Nanobody substitutions against a DUF5675 protein

How does a binder grip a site made mostly of loops, where prolines and greasy side chains lie among charged ones? It has to cover the nonpolar surface without stranding polar groups away from water. That is the problem posed here by a DUF5675 domain-containing protein from Bacteroidota.

Target sequence: MVVVLNRSYFPEGTQGFLEWNGILVCYTIELPWLENQRRISCIPEGEYVLQKRFSPKFKWHLHLQNVPGRDFILIHPANDATKELLGCIAPLTIQTGIGKGSGSRKALEKLKAIVYKALANNEEVKIRIQSKKIVL

Starting nanobody (VHH): EVQVVESGGGLVQPGGSLRLSCAASGFSPSGRVLVMGWYRQAPGNQHERVAIITDDGKAYYPDSVKGRFTISRDNAKNTGYLQMNSLKSEDTAVYYCAALIYERYRRFYWGQGTQVTVSS

Here is the predicted structure of the unmutated complex.
């Protein structure tokens, strides 16, 4: 199973949308691309395996595996990238500005419903992170 | 009122050099400039990032300017510099400084731009 994150890069932040089988799942926000520097940059484009993860702060969420030069890159709730993220990806229901939005917990539940079902069926799930095509 | 102010643009012949300066001010004494960068826009084109430098002095360049442009910063003055050598007509653009500044959270601030024209 592959979910596709299509990014648009802005100096102040990175915006995107997640699709599965060509169907929109949610929007995303991330930090701007600042050369994969820890705590200030989003992560490199590529494919990463997703696993389930639990923490008291975020409850059940998602963990990207083997991100070059980074640790604990998660998909977790947040509505403002520069205030709340250190390299993670936040799903959103509504985008309200560059690196900002709302409904992050609701969007995470929608993404989890798809991904956790596949993981429960012993399917490998990858996220493919790429630049948005100009045609669309 | 945080301000980012560029200076040093102008007209230069192909093969010439220019040095741009960018001063960040107006933030609290405990504030930090995490990243300084330069972006350029020519008429009819999208913005292109031409250099960034982190507060530990690491610099990054796209292939279009690598080897010709050098970014530096003076952390005590909160000032960044872009040395542009071997200038080409393709380098003609408005050059914008940007700074990522942390006070309570991280925020980008932009200068107004300075024109660089490379022409014989």
């Amino acid at each position: 199973m592959v979910v596709v994150l299509n990014r648009s890069y802005f100096p102040e932040g990175t915006q995107g949308f997640l699709e599965w089988n060509g169907i929109l799942v949610c929007y995303t926000i991330e930090l701007p691309w600042l050369e994969n520097q820890r705590r200030i940059s989003c992560i490199p484009e590529g494919e990463y395996v997703l696993q389930k993860r639990f923490s008291p702060k975020f409850k059940w969420h998602l963990h990207l595996q083997n991100v070059p030069g980074r640790d604990f890159i998660l998909i977790h709730p947040a509505n403002d990238a520069t205030k709340e993220l250190l390299g993670c990806i936040a799903p959103l229901t509504i985008q309200t500005g560059i690196g900002k939005g709302s409904g992050s917990r609701k969007a995470l539940e929608k993404l989890k419903a798809i991904v956790y079902k596949a993981l429960a069926n012993n399917e490998e799930v990858k996220i493919r992170i790429q630049s948005k095509k100009i045609v669309l | 009122e945080v301000q980012v102010v560029e200076s040093g643009g102008g007209l230069v012949q192909p093969g010439g050099s220019l040095r741009l300066s960018c001063a960040a001010s107006g933030f609290s004494p405990s504030g930090r400039v995490l990243v300084m960068g330069w972006y350029r826009q020519a008429p009819g084109n999208q913005h292109e990032r031409v250099a960034i430098i982190t507060d530990d002095g690491k610099a990054y360049y796209p292939d279009s300017v690598k080897g010709r442009f050098t970014i530096s910063r003076d952390n005590a003055k909160n000032t960044g510099y872009l040395q542009m050598n071997s200038l080409k007509s393709e380098d003609t653009a408005v050059y914008y400084c940007a700074a990522l500044i942390y006070e309570r959270y991280r925020r980008f601030y932009w200068g107004q731009g300075t024109q660089v024209t490379v022409s014989s």

Every verdict on binding comes from a computed assessment of a predicted structure, and nothing is measured. Each variant is compared with the parent, the best design up to that point. Numbering runs sequentially along each chain, following no antibody scheme, and all substitutions are in the nanobody.

1. What do K58T and Y60F do in CDR2? K58 has no steady target contact, while Y60 rests against target E35 and hydrogen-bonds to target Q37. The variant is a better predicted binder and becomes the parent. F60 lies against both target residues and T58 remains free, suggesting that the ring is useful without its hydroxyl, though this pair cannot show which substitution helps.

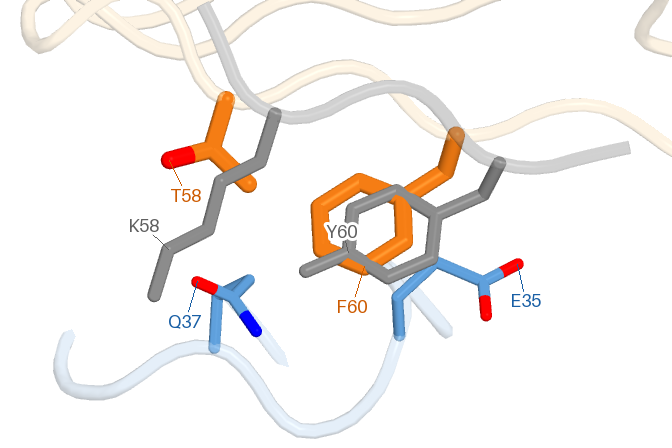
Y60F and K58T near target E35 and Q37, with old side chains gray, new ones orange and target residues blue. Dashes in these pictures mark polar contacts in a single prediction; the text counts only contacts that most of the models share.

2. How does CDR3 respond to R106Y with F108T? R106 hydrogen-bonds to the target backbone at R39, T82 and L85, and F108 sits against target E12 and P32. The result is a far poorer predicted binder, with no reliable placement on the target. Losing either arginine's hydrogen bonds or phenylalanine's broad surface could be responsible.

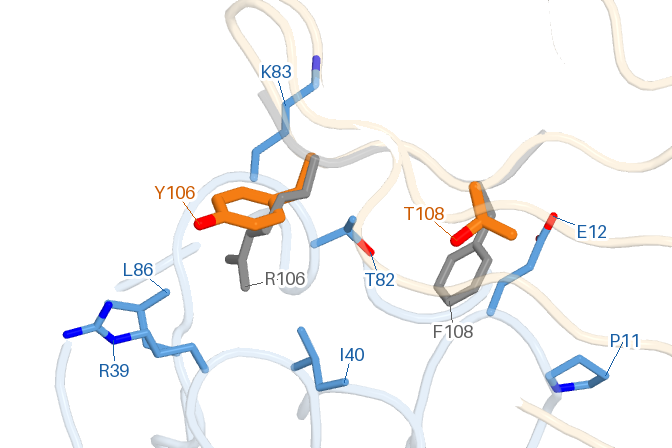
R106Y and F108T overlaid on the parent's pose, near target E12, R39 and T82.

3. What if F60Y is paired with Y105R? F60 contacts target E35 and Q37, and Y105 in CDR3 leans on K83 in a target helix. This is a much poorer predicted binder, and its position is uncertain. Arginine may be repelled by the target lysine, but the returning hydroxyl at position 60 could share the blame.

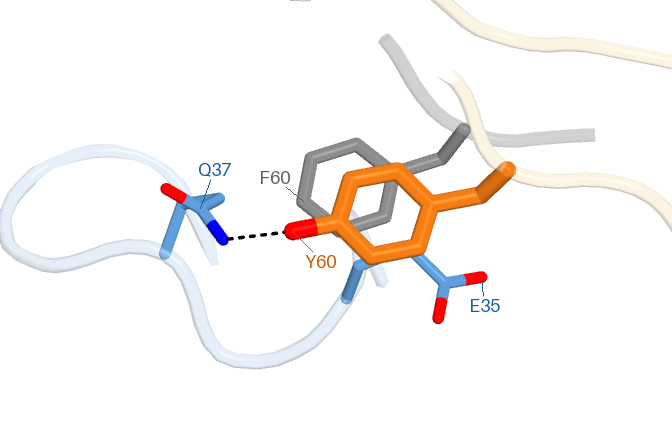
F60Y beside target E35 and Q37.

4. What follows when Y105N and F108L replace two CDR3 rings? Y105 meets target K83, and F108 meets target E12 and P32. A far poorer predicted binder results, with no dependable model of the complex. Both replacements are smaller and probably cover less of the target.

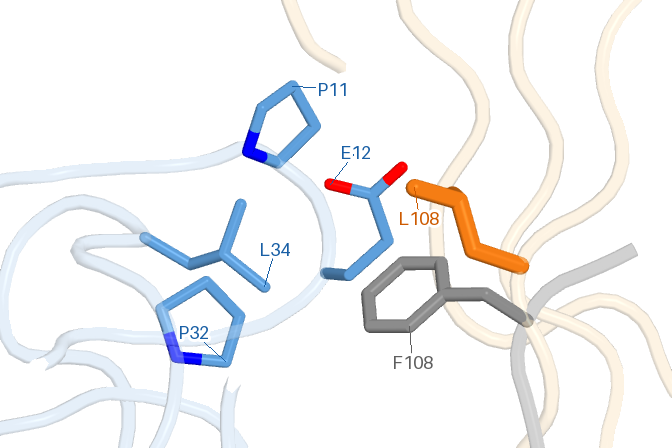
F108L among target P11, E12, P32 and L34.

5. How do the neighbouring substitutions Y105D and R106Y fare? In the parent, Y105 lies along target K83 while R106 bonds to the target backbone. The variant is a much poorer predicted binder and cannot be placed with confidence. Aspartate might in principle pair with the lysine, but any such attraction seems insufficient to offset what is removed.

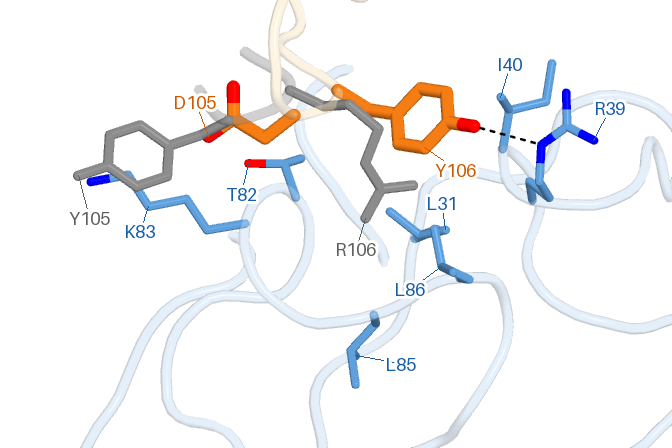
Y105D and R106Y near target R39, T82, K83 and L85.

6. What does F108Y do alone? It adds just a hydroxyl to the ring that touches target E12 and P32. That makes a far poorer predicted binder, without a trustworthy pose. The hydroxyl may crowd the target or be buried without a hydrogen-bond partner.

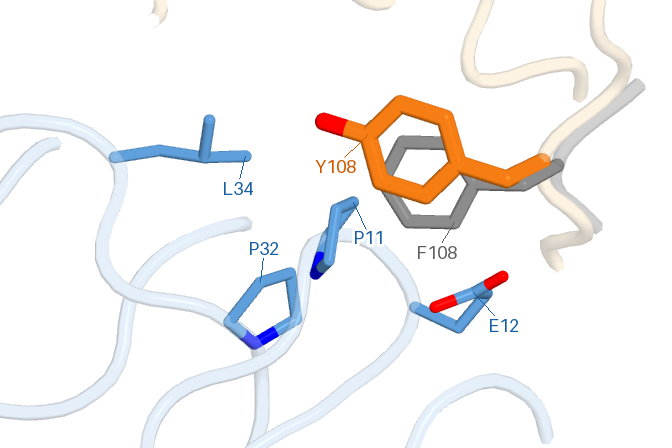
F108Y among target P11, E12, P32 and L34.

7. And if V35L accompanies F108Y? V35 in CDR1 only grazes target I40, while F108 rests on target E12 and P32. Again the variant is a far poorer predicted binder with an unresolved placement. F108Y suffices for a large loss, so little can be learned about the leucine.

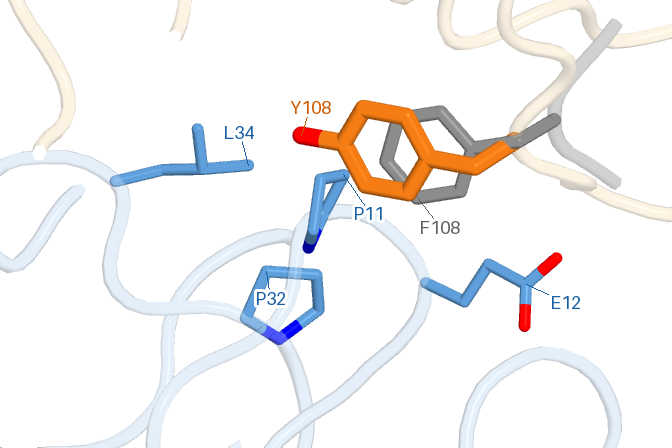
F108Y in this variant, with target P11, E12, P32 and L34.

8. What is the effect of Y105N by itself? The tyrosine it replaces lies against target K83. The variant is a poorer predicted binder, though the drop is smaller than when F108L comes with it. No reliable pose emerges, but a short amide plausibly cannot cover lysine's hydrocarbon stem as a ring does.

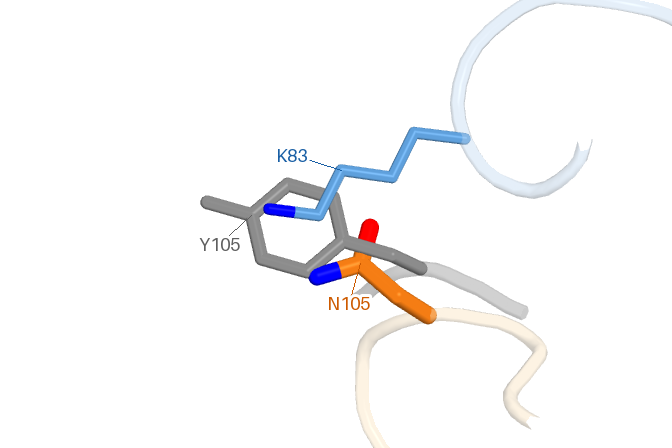
Y105N beside target K83.

9. What comes of T54V in CDR2? T54 makes only glancing contact with target Q37 and I40. Valine gives a better predicted binder and is carried forward. It settles against target Q37, and since the two side chains are similar in shape, the gain probably comes from a methyl suiting this partly nonpolar spot better than a hydroxyl.

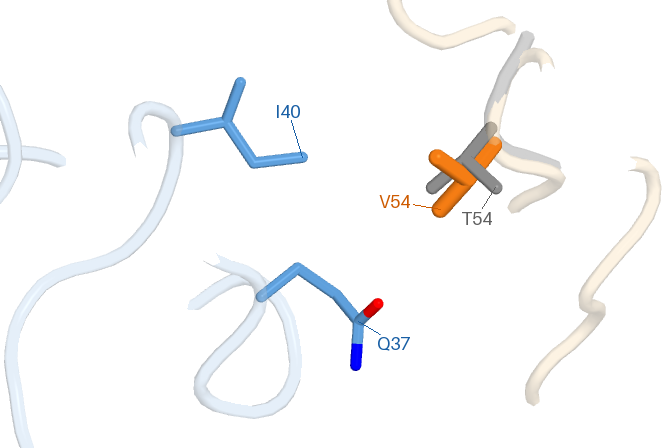
T54V near target Q37 and I40.

10. How does R106I compare with the new parent? R106 touches target T82 and hydrogen-bonds to the backbone there and at target R39 and L85. With isoleucine, the nanobody is a far poorer predicted binder and has no convincing position on the target. A short nonpolar side chain cannot donate hydrogen bonds to backbone carbonyls, and losing that network would also explain both variants containing R106Y.

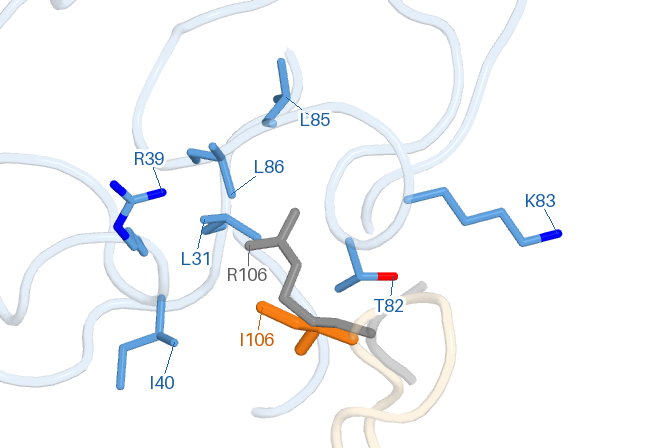
R106I near target R39, T82 and L85.

11. What happens when T58K restores the starting lysine? T58 has no lasting contact with the target. This variant is a better predicted binder and takes over as parent. K58 merely brushes target Q37, so the contacts do not explain the gain. The result does suggest that Y60F was the helpful half of the first variant.

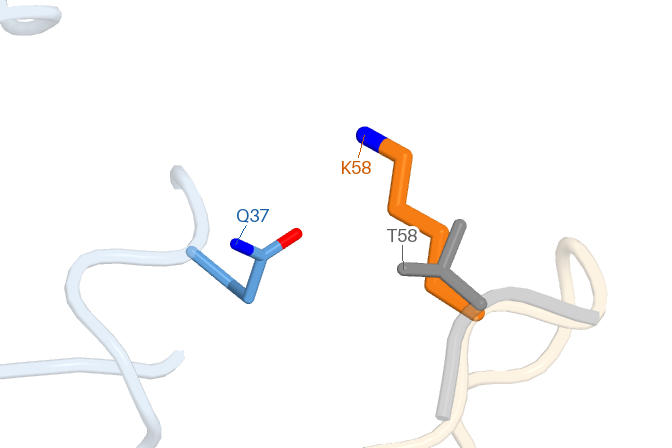
T58K beside target Q37.

12. What does a larger ring, Y105W, do in CDR3? Y105 rests on target K83. The variant is about as good a predicted binder as the parent, which is kept. W105 lies against the same lysine, so either aromatic face appears to serve, with no evident reward for extra size.

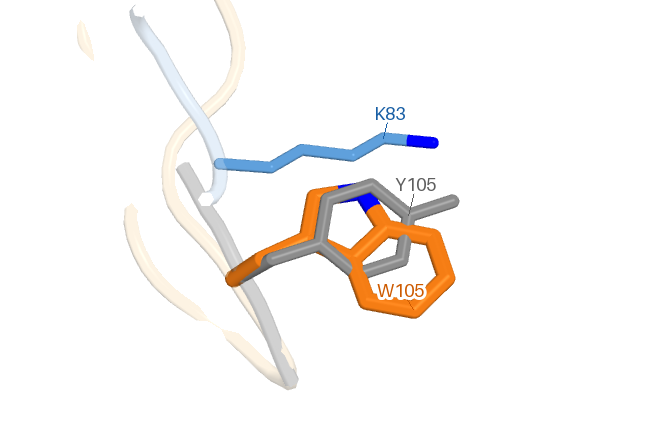
Y105W beside target K83.

13. Where do E103G and F108W lead? E103 in CDR3 has no steady partner, and F108 in this parent touches target E12, P32 and T82. Together they yield a better predicted binder, and both are retained. W108 contacts target E12 and L34, while G103 stays unengaged. The broad indole may cover the leucine well, but removing a charge or loosening the loop at position 103 could also contribute.

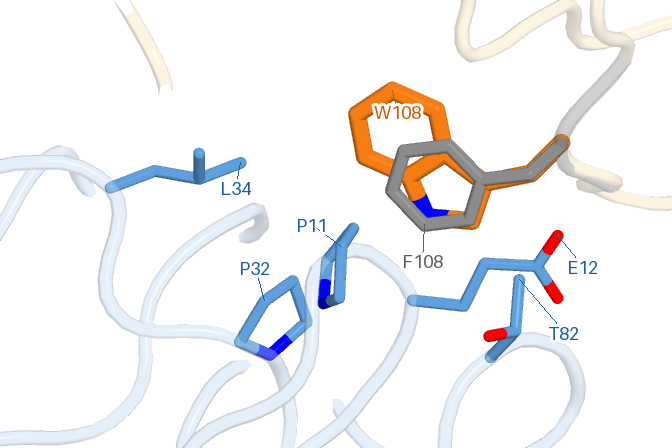
F108W among target P11, E12, P32, L34 and T82.

14. What about I52E with Y105L? I52 in CDR2 presses against target L34, and Y105 against target K83. The pair makes a much poorer predicted binder whose pose is in doubt. A carboxylate beside leucine is likely costly, as may be the loss of the ring at position 105, but the effects are not separated.

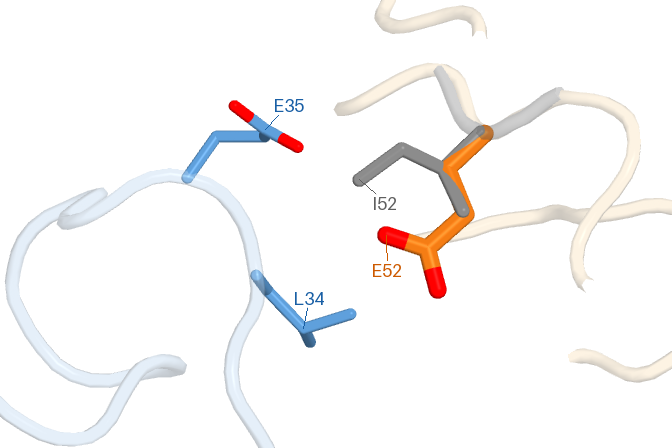
I52E overlaid on the parent's pose, near target L34 and E35.

15. How do R107H and W108F work out together? R107 in CDR3 just reaches target T82, and W108 lies against target E12 and L34. This is a poorer predicted binder than the parent. H107 keeps the faint contact, while F108 meets target E12 and P32, leaving L34. Because G103 is still present, this supports a role for tryptophan, although R107H may contribute to the loss.

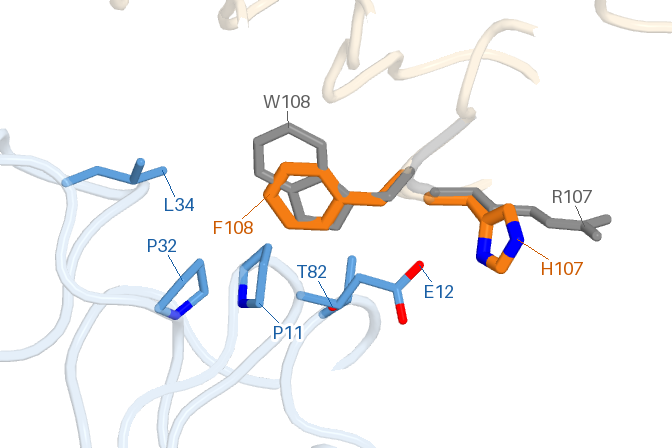
W108F and R107H near target E12, P32, L34 and T82.

16. What results from I52V with Y105W? I52 contacts target L34, and Y105 contacts target K83. The variant is neither a clearly better nor a clearly poorer predicted binder, so the parent stays. W105 keeps the lysine contact. The shorter V52 only skims target L34, but framework R49 now lies against that leucine and may compensate.

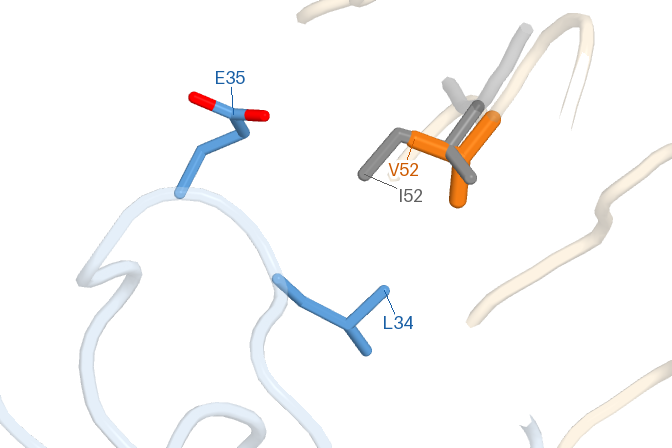
I52V near target L34 and E35.

The best design in the series is variant 13. It differs from the start by T54V, Y60F, E103G and F108W, and is a far better predicted binder, with a confidently modelled interface.

Final nanobody: EVQVVESGGGLVQPGGSLRLSCAASGFSPSGRVLVMGWYRQAPGNQHERVAIIVDDGKAFYPDSVKGRFTISRDNAKNTGYLQMNSLKSEDTAVYYCAALIYGRYRRWYWGQGTQVTVSS

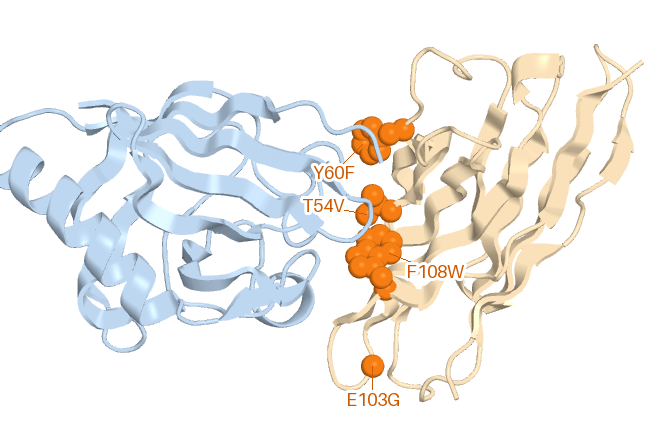
The whole final complex, with the target pale blue, the binder pale orange and side chains that differ from the start as orange spheres.

So what does this target want from a binder? In CDR3, the predictions favor arginine at 106, which in the final model hydrogen-bonds to the target backbone at R39 and T82. They favor tyrosine or tryptophan at 105 against target K83, and a ring without a hydroxyl at 108. Tryptophan, against target E12 and L34, looks preferable there, though it is never tested alone.

In CDR2, the predictions favor nonpolar side chains: isoleucine or perhaps valine at 52 against target L34, valine at 54, which ends up against target I40, and probably phenylalanine at 60 across target E35 and Q37. Lysine is preferred to threonine at 58. Binder V35 and L100 also cover target I40.

The framework adds contacts that no variant tests directly. Y39 and W110 meet target P11, W110 hydrogen-bonds to target E12, and R49 forms a salt bridge with target E35 and a hydrogen bond to the backbone of target W33.

The clearest things to avoid, by these predictions, are losing the arginine at 106, placing tyrosine at 108 and shrinking 105 to asparagine. Charges at 52 or 105 and smaller side chains at 108 also look unfavorable, though that evidence comes only from paired substitutions.